The target is a phage ABA sandwich domain-containing protein from Alicyclobacillus macrosporangiidus. Its site consisted mostly of loops, bordered by helices, and mixed aromatic and aliphatic side chains with charged groups and exposed backbone.

Target sequence: MAGVEGEGTVKRWSEMTPRERDALVAEQVFGWTGCWANPHGLAAFGVPPGKTSRRGIGYYTTDISTAWQIIEHVKSKGFYIDVLSYADGYVAVTHDGQEPLNLDGTAPTASEAICIAALKAVGVNVE

The starting design, a minibinder of 85 residues: NSENAGGKELSDEMLARISAGLDILVKAGLQKVAEALDRYATSVFALGQIVPGAPTAEELKESIRREVTDPADREQLVRLVEAMQ

This is the structural model for those sequences.
Amino acid sequence: MAGVEGEGTVKRWSEMTPRERDALVAEQVFGWTGCWANPHGLAAFGVPPGKTSRRGIGYYTTDISTAWQIIEHVKSKGFYIDVLSYADGYVAVTHDGQEPLNLDGTAPTASEAICIAALKAVGVNVE
Amino acid sequence: NSENAGGKELSDEMLARISAGLDILVKAGLQKVAEALDRYATSVFALGQIVPGAPTAEELKESIRREVTDPADREQLVRLVEAMQ
């Protein structure tokens, strides 16, 4: 839903701009509300939990240091993401400290792989 | 009043100004300046986190002065950056 105006129509992940994807992460992983992404795919803002005004949404899908915040956030909830590198991309594998969760994110970049894994972990269909 | 002690609040009015500024830059074909404005605004209204690649206000204003040829648009964009400082 991040930044897409519609009567309940949901964009697929593959159809989203990077900033729309960032807004989806803020909304679904971090619990932000009123999230909006600019129609040109530039700028994303939303209301963080416990706040009443919009703040800038981080570049979760494109900046690895920002994406690392996702790993720390879910780790505090007992959900762990390991990032594996391969010749042609990355896999963010998920586990609960005991067992694999099979909610993996696969992408050309580590930032995107982390985002996909985290979104799957909160029940978002990422396709 | 004091609903937030941890950073700048983004009003609906400021959000509309940022969106309008981005529209100006994109329509002018100045994609890199538009991205810089986005990163700057994101950094100003962040929850205290550093936004990688965000320019300073002075760097952004200099880019606007250099790249934006329409005097009214240039002045509007510079004033927008200053309003966020």

Every structure and outcome described here was computed, and none was measured. The binder met the target through its first two helices and nearby loops. Each trial was compared with the parent sequence, meaning the best design up to that point.

The first trial, D23K, made the binder less likely to bind, by the model. Asp23, in the first helix, had hydrogen-bonded to target His40, and with lysine no reliable binding mode emerged. A carboxylate can accept a hydrogen bond from histidine, whereas the longer, positive lysine cannot, which may explain the setback.

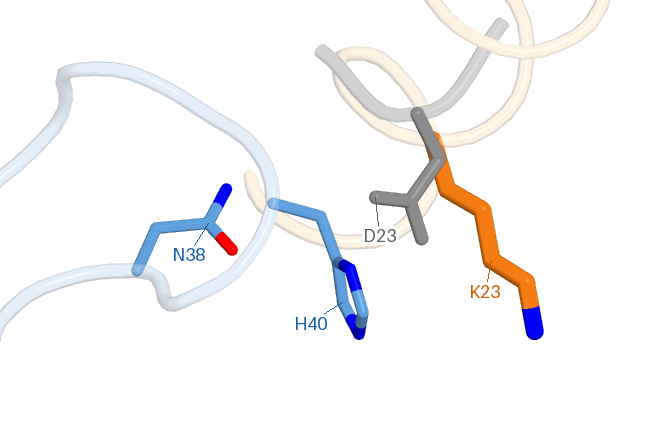
D23K near target Asn38 and His40, with the old side chain gray, the new one orange and target residues blue. Throughout, dashed lines are the polar contacts of just the one model drawn; some don't hold up in repeat predictions, and the text doesn't count them.

The substitution N4G left predicted affinity about where it was. Position 4 lay in the binder's N-terminal loop, and neither asparagine nor glycine made a lasting contact with the target.

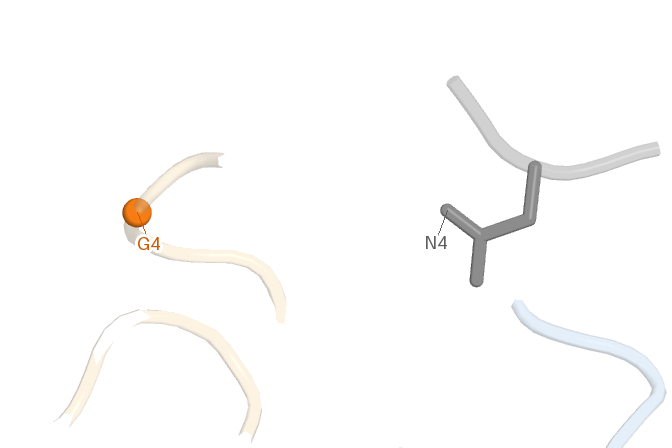
N4G, with the old binder overlaid on the new pose and no target residue close enough to draw.

With E3N, the calculation showed no real preference. This neighboring loop position had no stable partner before or after, so its negative charge was apparently dispensable.

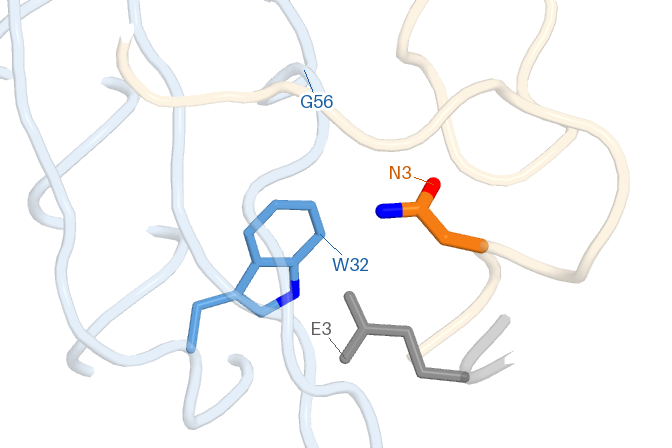
E3N with target Trp32 and Gly56, the old binder overlaid on the new pose.

Combining N4R and G6A left the modelled interaction essentially unchanged. Arg4 found no steady partner, and Ala6 gave up only the glancing contact that glycine had made with target Arg55.

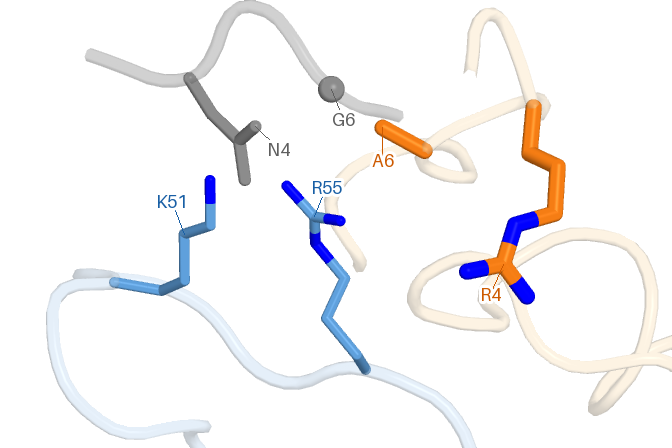
G6A and N4R, shown with target Lys51 and Arg55.

R39K, in the second helix, performed on a par with the parent sequence in silico. Arginine had rested against target Tyr59 and formed a salt bridge with target Asp63. Lysine kept the packing without the bridge, suggesting that the ion pair contributed little.

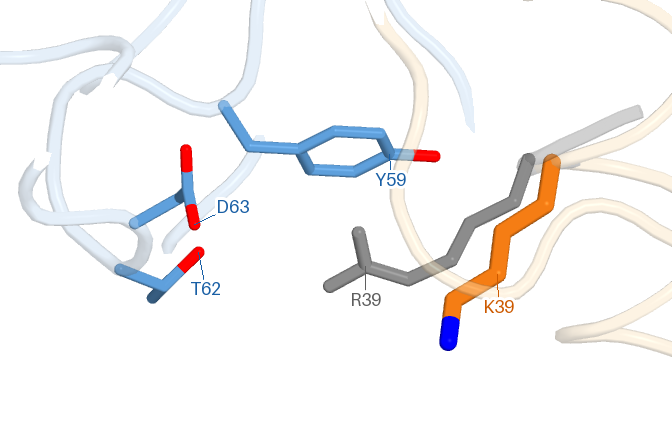
R39K beside target Tyr59, Thr62 and Asp63.

The pair L22M and V51L was about as likely to bind as the parent sequence, by the model. Met22 lay against target Leu42, as leucine had. In the loop after the second helix, Val51 had leaned on target Tyr59, whereas Leu51 only grazed target Gly58. The salt bridge from binder Arg39 also disappeared, with no evident net cost.

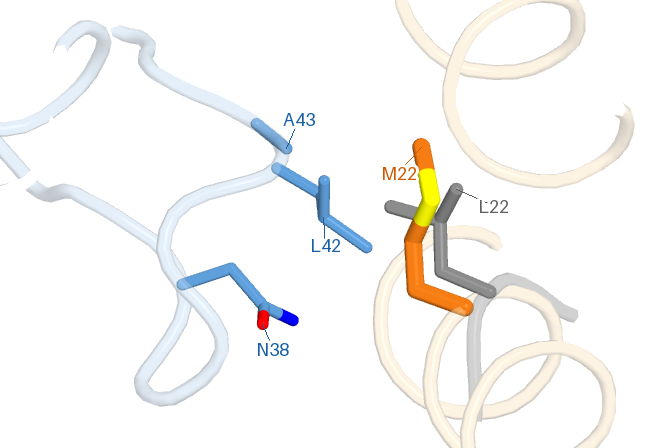
L22M beside target Asn38, Leu42 and Ala43.

E9Y together with D38Q made little difference to predicted affinity. Tyr9 took over glutamate's contact with target Ser53. In the second helix, Gln38 replaced aspartate's salt bridge to target Arg19 with a hydrogen bond, kept the bond to Tyr59 and the packing on Leu42 and Ala43, and added a bond to the Leu42 backbone. Binder Arg39 lost its salt bridge and binder Thr42 its bond to target Arg19, so gains and losses may have cancelled.

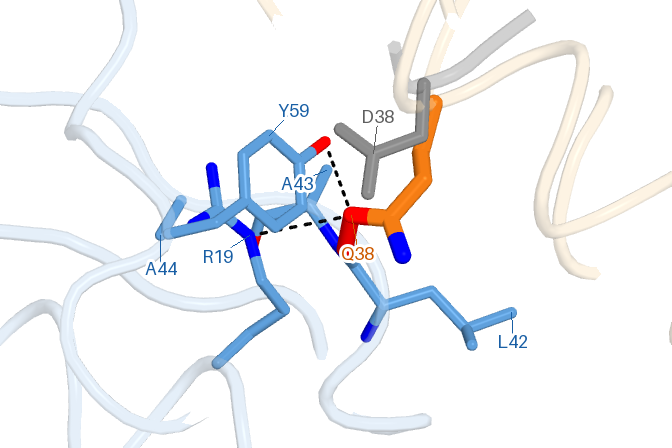
D38Q among target Arg19, Leu42, Ala43, Ala44 and Tyr59.

S19N with P52F was disfavored by the calculation. Ser19, in the first helix, had sat against target Trp36, and the loop residue Pro52 against target Asp63. The variant could not be placed with confidence. Crowding by the larger side chains or loss of proline's rigidity could have been responsible, but the two effects were not separated.

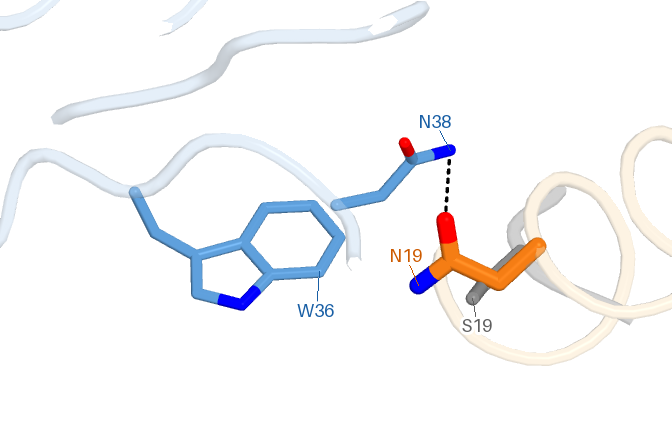
S19N near target Trp36 and Asn38.

After G7E, the modelled interaction was no stronger or weaker to any clear degree. Gly7 had only brushed target Arg55, and glutamate formed a salt bridge with it. An ion pair on a flexible loop competes with water and restricts motion, which may be why it brought no benefit.

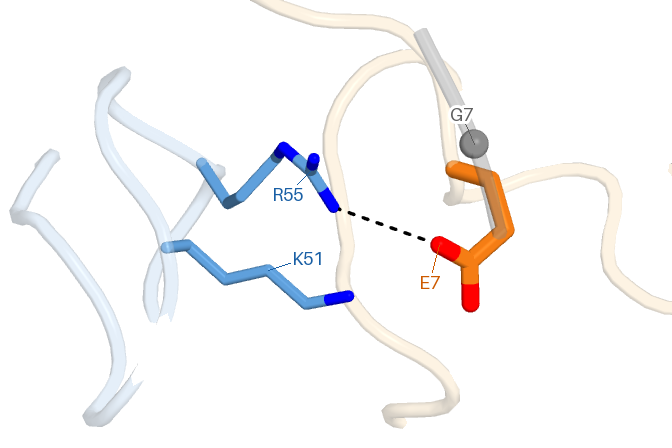
G7E with target Lys51 and Arg55.

N4D was likewise neutral in silico. Aspartate, like glycine and arginine before it, made no persistent contact, and position 4 appeared indifferent to size and charge.

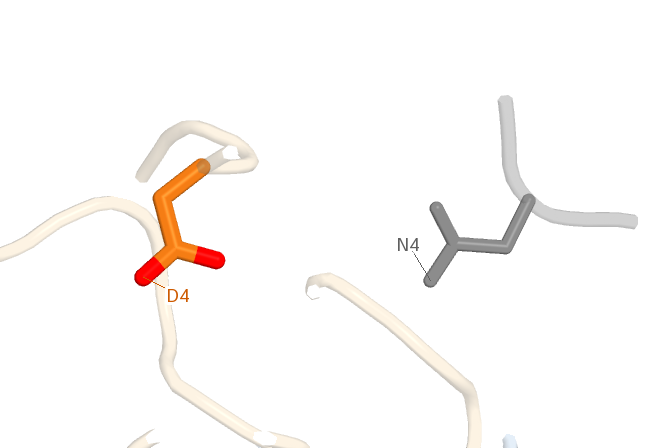
N4D, with the old binder overlaid on the new pose and no target residue within drawing range.

L15M and K61M together raised predicted affinity, and both entered the parent sequence. Met15, in the first helix, occupied the same patch as leucine, against target Trp36, Phe45 and Arg54. Position 61, in the third helix, had no steady target contact as either residue. Flexible methionine may have fitted the aromatic rings better, but the unchanged partners did not explain the gain, and neither substitution was tested alone.

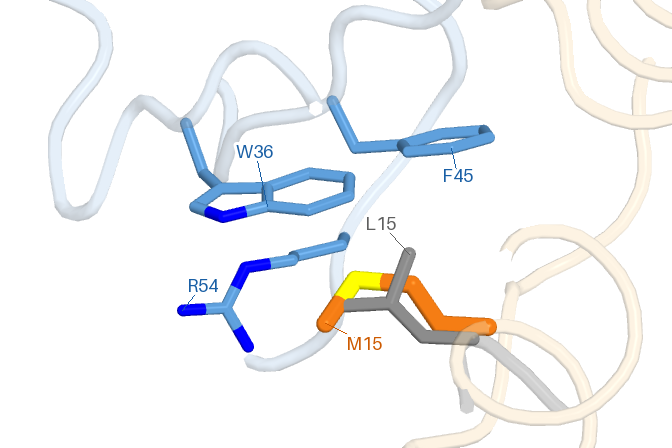
L15M against target Trp36, Phe45 and Arg54.

The calculation rated F45W about level with the new parent sequence. This second-helix position kept its backbone-to-backbone hydrogen bond with target Gly56, and the larger ring added packing on the target's Phe45 and Arg55. However, binder Met15 lost touch with target Phe45, and hydrogen bonds from the N-terminal loop were rearranged or lost. The indole seemed to redistribute contacts without improving the fit.

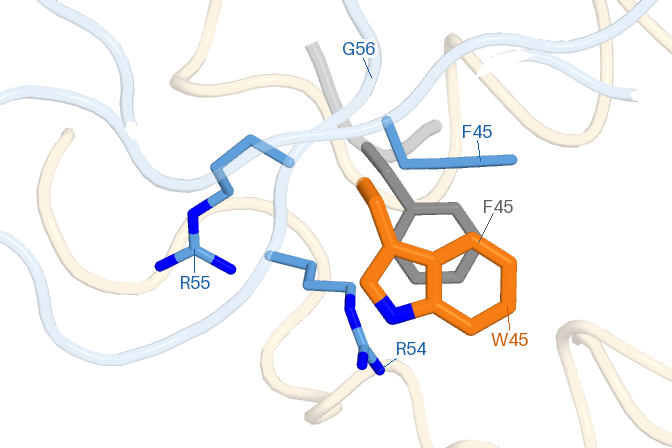
Binder F45W beside target Phe45, Arg54, Arg55 and Gly56.

E9F combined with R39Y underperformed by a wide margin in silico. Glu9 had touched target Ser53, and Arg39 had engaged target Tyr59 and Asp63, but the variant had no dependable pose. Since tyrosine had been tolerated at position 9, and lysine at 39 without a salt bridge, a rigid ring at 39 was the likelier cause, though this remained an inference.

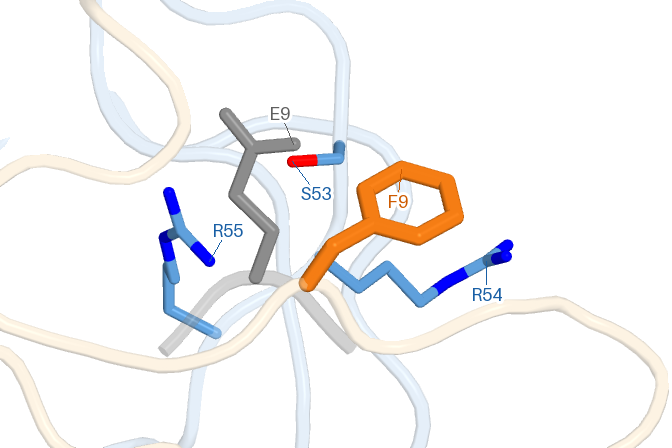
E9F near target Ser53, Arg54 and Arg55.

With L22I the modelled interaction became stronger, and the substitution was carried forward. Leucine had packed only on target Leu42, while isoleucine also reached His40 and Ala43. Methionine had not extended the contact in this way, so the advantage probably came from shape, with isoleucine's branch close to the helix backbone suiting this target loop.

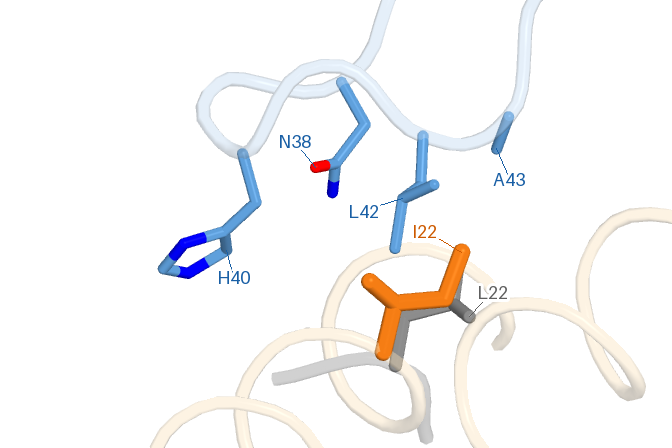
L22I among target Asn38, His40, Leu42 and Ala43.

L47Y was strongly favored by the calculation and joined the parent sequence. Leu47, at the end of the second helix, had rested on target Pro48. Tyrosine instead lay against target Gly58 and Tyr59 and hydrogen-bonded to the Tyr59 backbone and to Thr66. The binder shifted, bringing its Ala46 onto target Gly56 and Ile57 and its Thr42 into a hydrogen bond with target Tyr59, while some contacts, including that of Ile22 with target Ala43, were lost. A flat ring with a polar tip plausibly suited a surface offering both packing and hydrogen-bond partners.

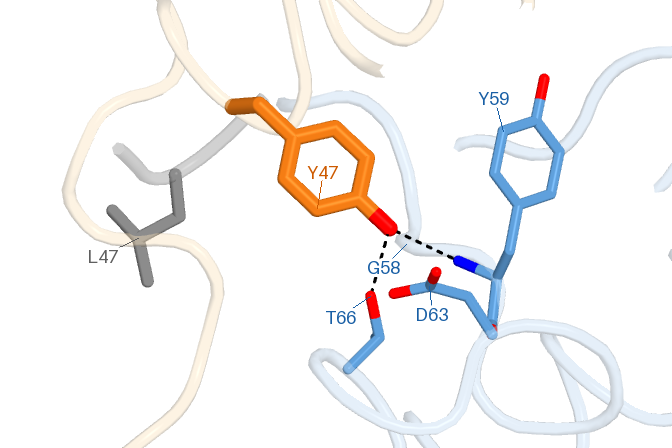
L47Y with target Gly58, Tyr59, Asp63 and Thr66, the old binder overlaid on the new pose.

When V26E and A46I were introduced together, predicted affinity fell sharply. Val26, in the first helix, had packed on target His40, and glutamate hydrogen-bonded to it instead. Ile46 kept alanine's contact with target Gly56 but exchanged Ile57 for Phase-shifted packing on target Phe45. The binder moved, gaining contacts around target Asn38 while losing the bond from its Gly7 to target Arg55, the packing of its Ile18 on target Phe45, and the bond from its Ser19 to target Asn38. Bulk at 46 may have pushed the helix away, although the new charge at 26 could equally have mattered.

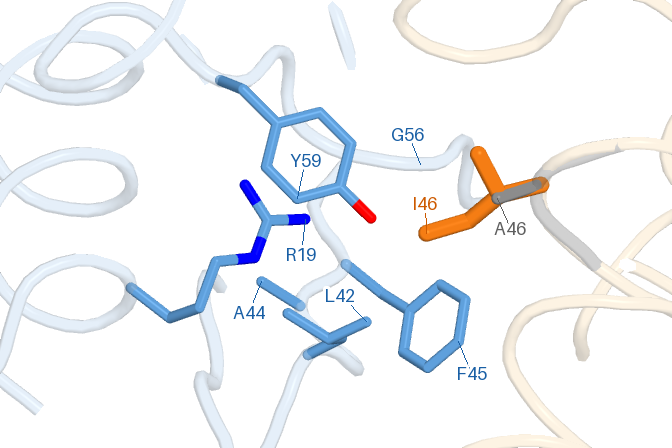
A46I with target Arg19, Leu42, Ala44, Phe45, Gly56 and Tyr59, the old binder overlaid on the new pose.

E3S left the likelihood of binding much the same, by the model. In this parent sequence Glu3 skimmed target Phe30, Tyr60 and Gln69, and serine skimmed Trp32 instead. Such fleeting contacts evidently counted for little.

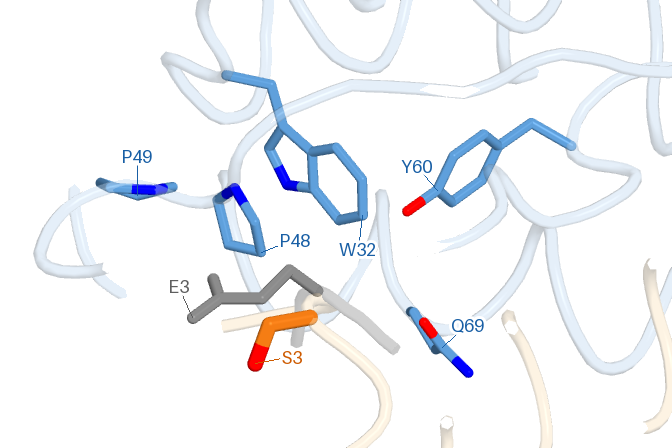
E3S with target Trp32, Pro48, Pro49, Tyr60 and Gln69.

E3M with D38N made the modelled interaction much weaker. Met3 settled onto target Tyr60 and Gln69. Asn38 retained aspartate's packing on target Leu42 and its bond to Tyr59, and added bonds to the backbone of Leu42 and Ala43. Meanwhile binder Ser19 lost its hold on target Trp36 and Asn38, and binder Thr42 its bond to target Arg19. The local gains may have disturbed the wider interface. Neither substitution could be singled out, and the earlier tolerance of glutamine at 38 argued against lost charge as the whole explanation.

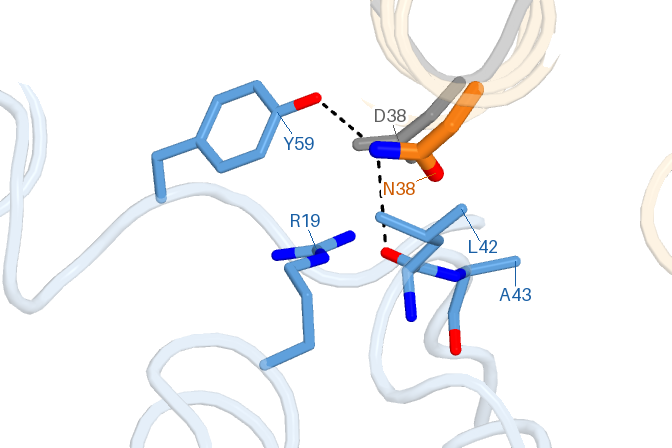
Binder D38N beside target Arg19, Leu42, Ala43 and Tyr59.

The best design overall carried L15M, L22I, L47Y and K61M. It far outperformed the starting design in silico, and its interface was predicted with confidence.

Final sequence: NSENAGGKELSDEMMARISAGIDILVKAGLQKVAEALDRYATSVFAYGQIVPGAPTAEELMESIRREVTDPADREQLVRLVEAMQ

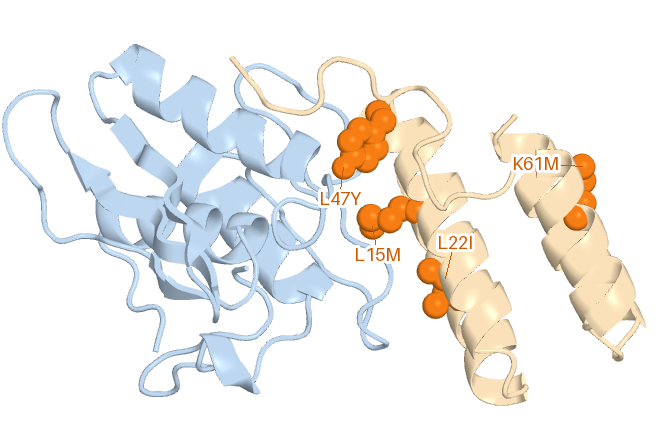
The final complex, with the target pale blue, the binder pale orange and side chains that differ from the start as orange spheres.

For this target, the predictions favored well-fitted packing supported by hydrogen bonds. The clearest preferences were tyrosine at binder position 47, against target Gly58 and Tyr59 and bonded to Thr66, and isoleucine at 22, against target His40 and Leu42. Nonpolar binder residues Leu10, Met15 and Ile18 gathered around target Phe45, although Met15 was favored only in company with Met61. On the first helix, the preferred design kept Asp12 paired with target Arg54, a small Ser19 beside target Trp36, and Asp23 and Val26 at target His40. On the second, Asp38, Arg39 and Thr42 surrounded target Tyr59, while the backbone of binder Phe45 and the small Ala46 met target Gly56.

The calculations argued against lysine at binder position 23. They also disfavored the pairs S19N with P52F, E9F with R39Y, V26E with A46I, and E3M with D38N, without showing which member was responsible. Changes at position 4, small polar replacements at 3 and an added salt bridge at 7 offered no predicted advantage.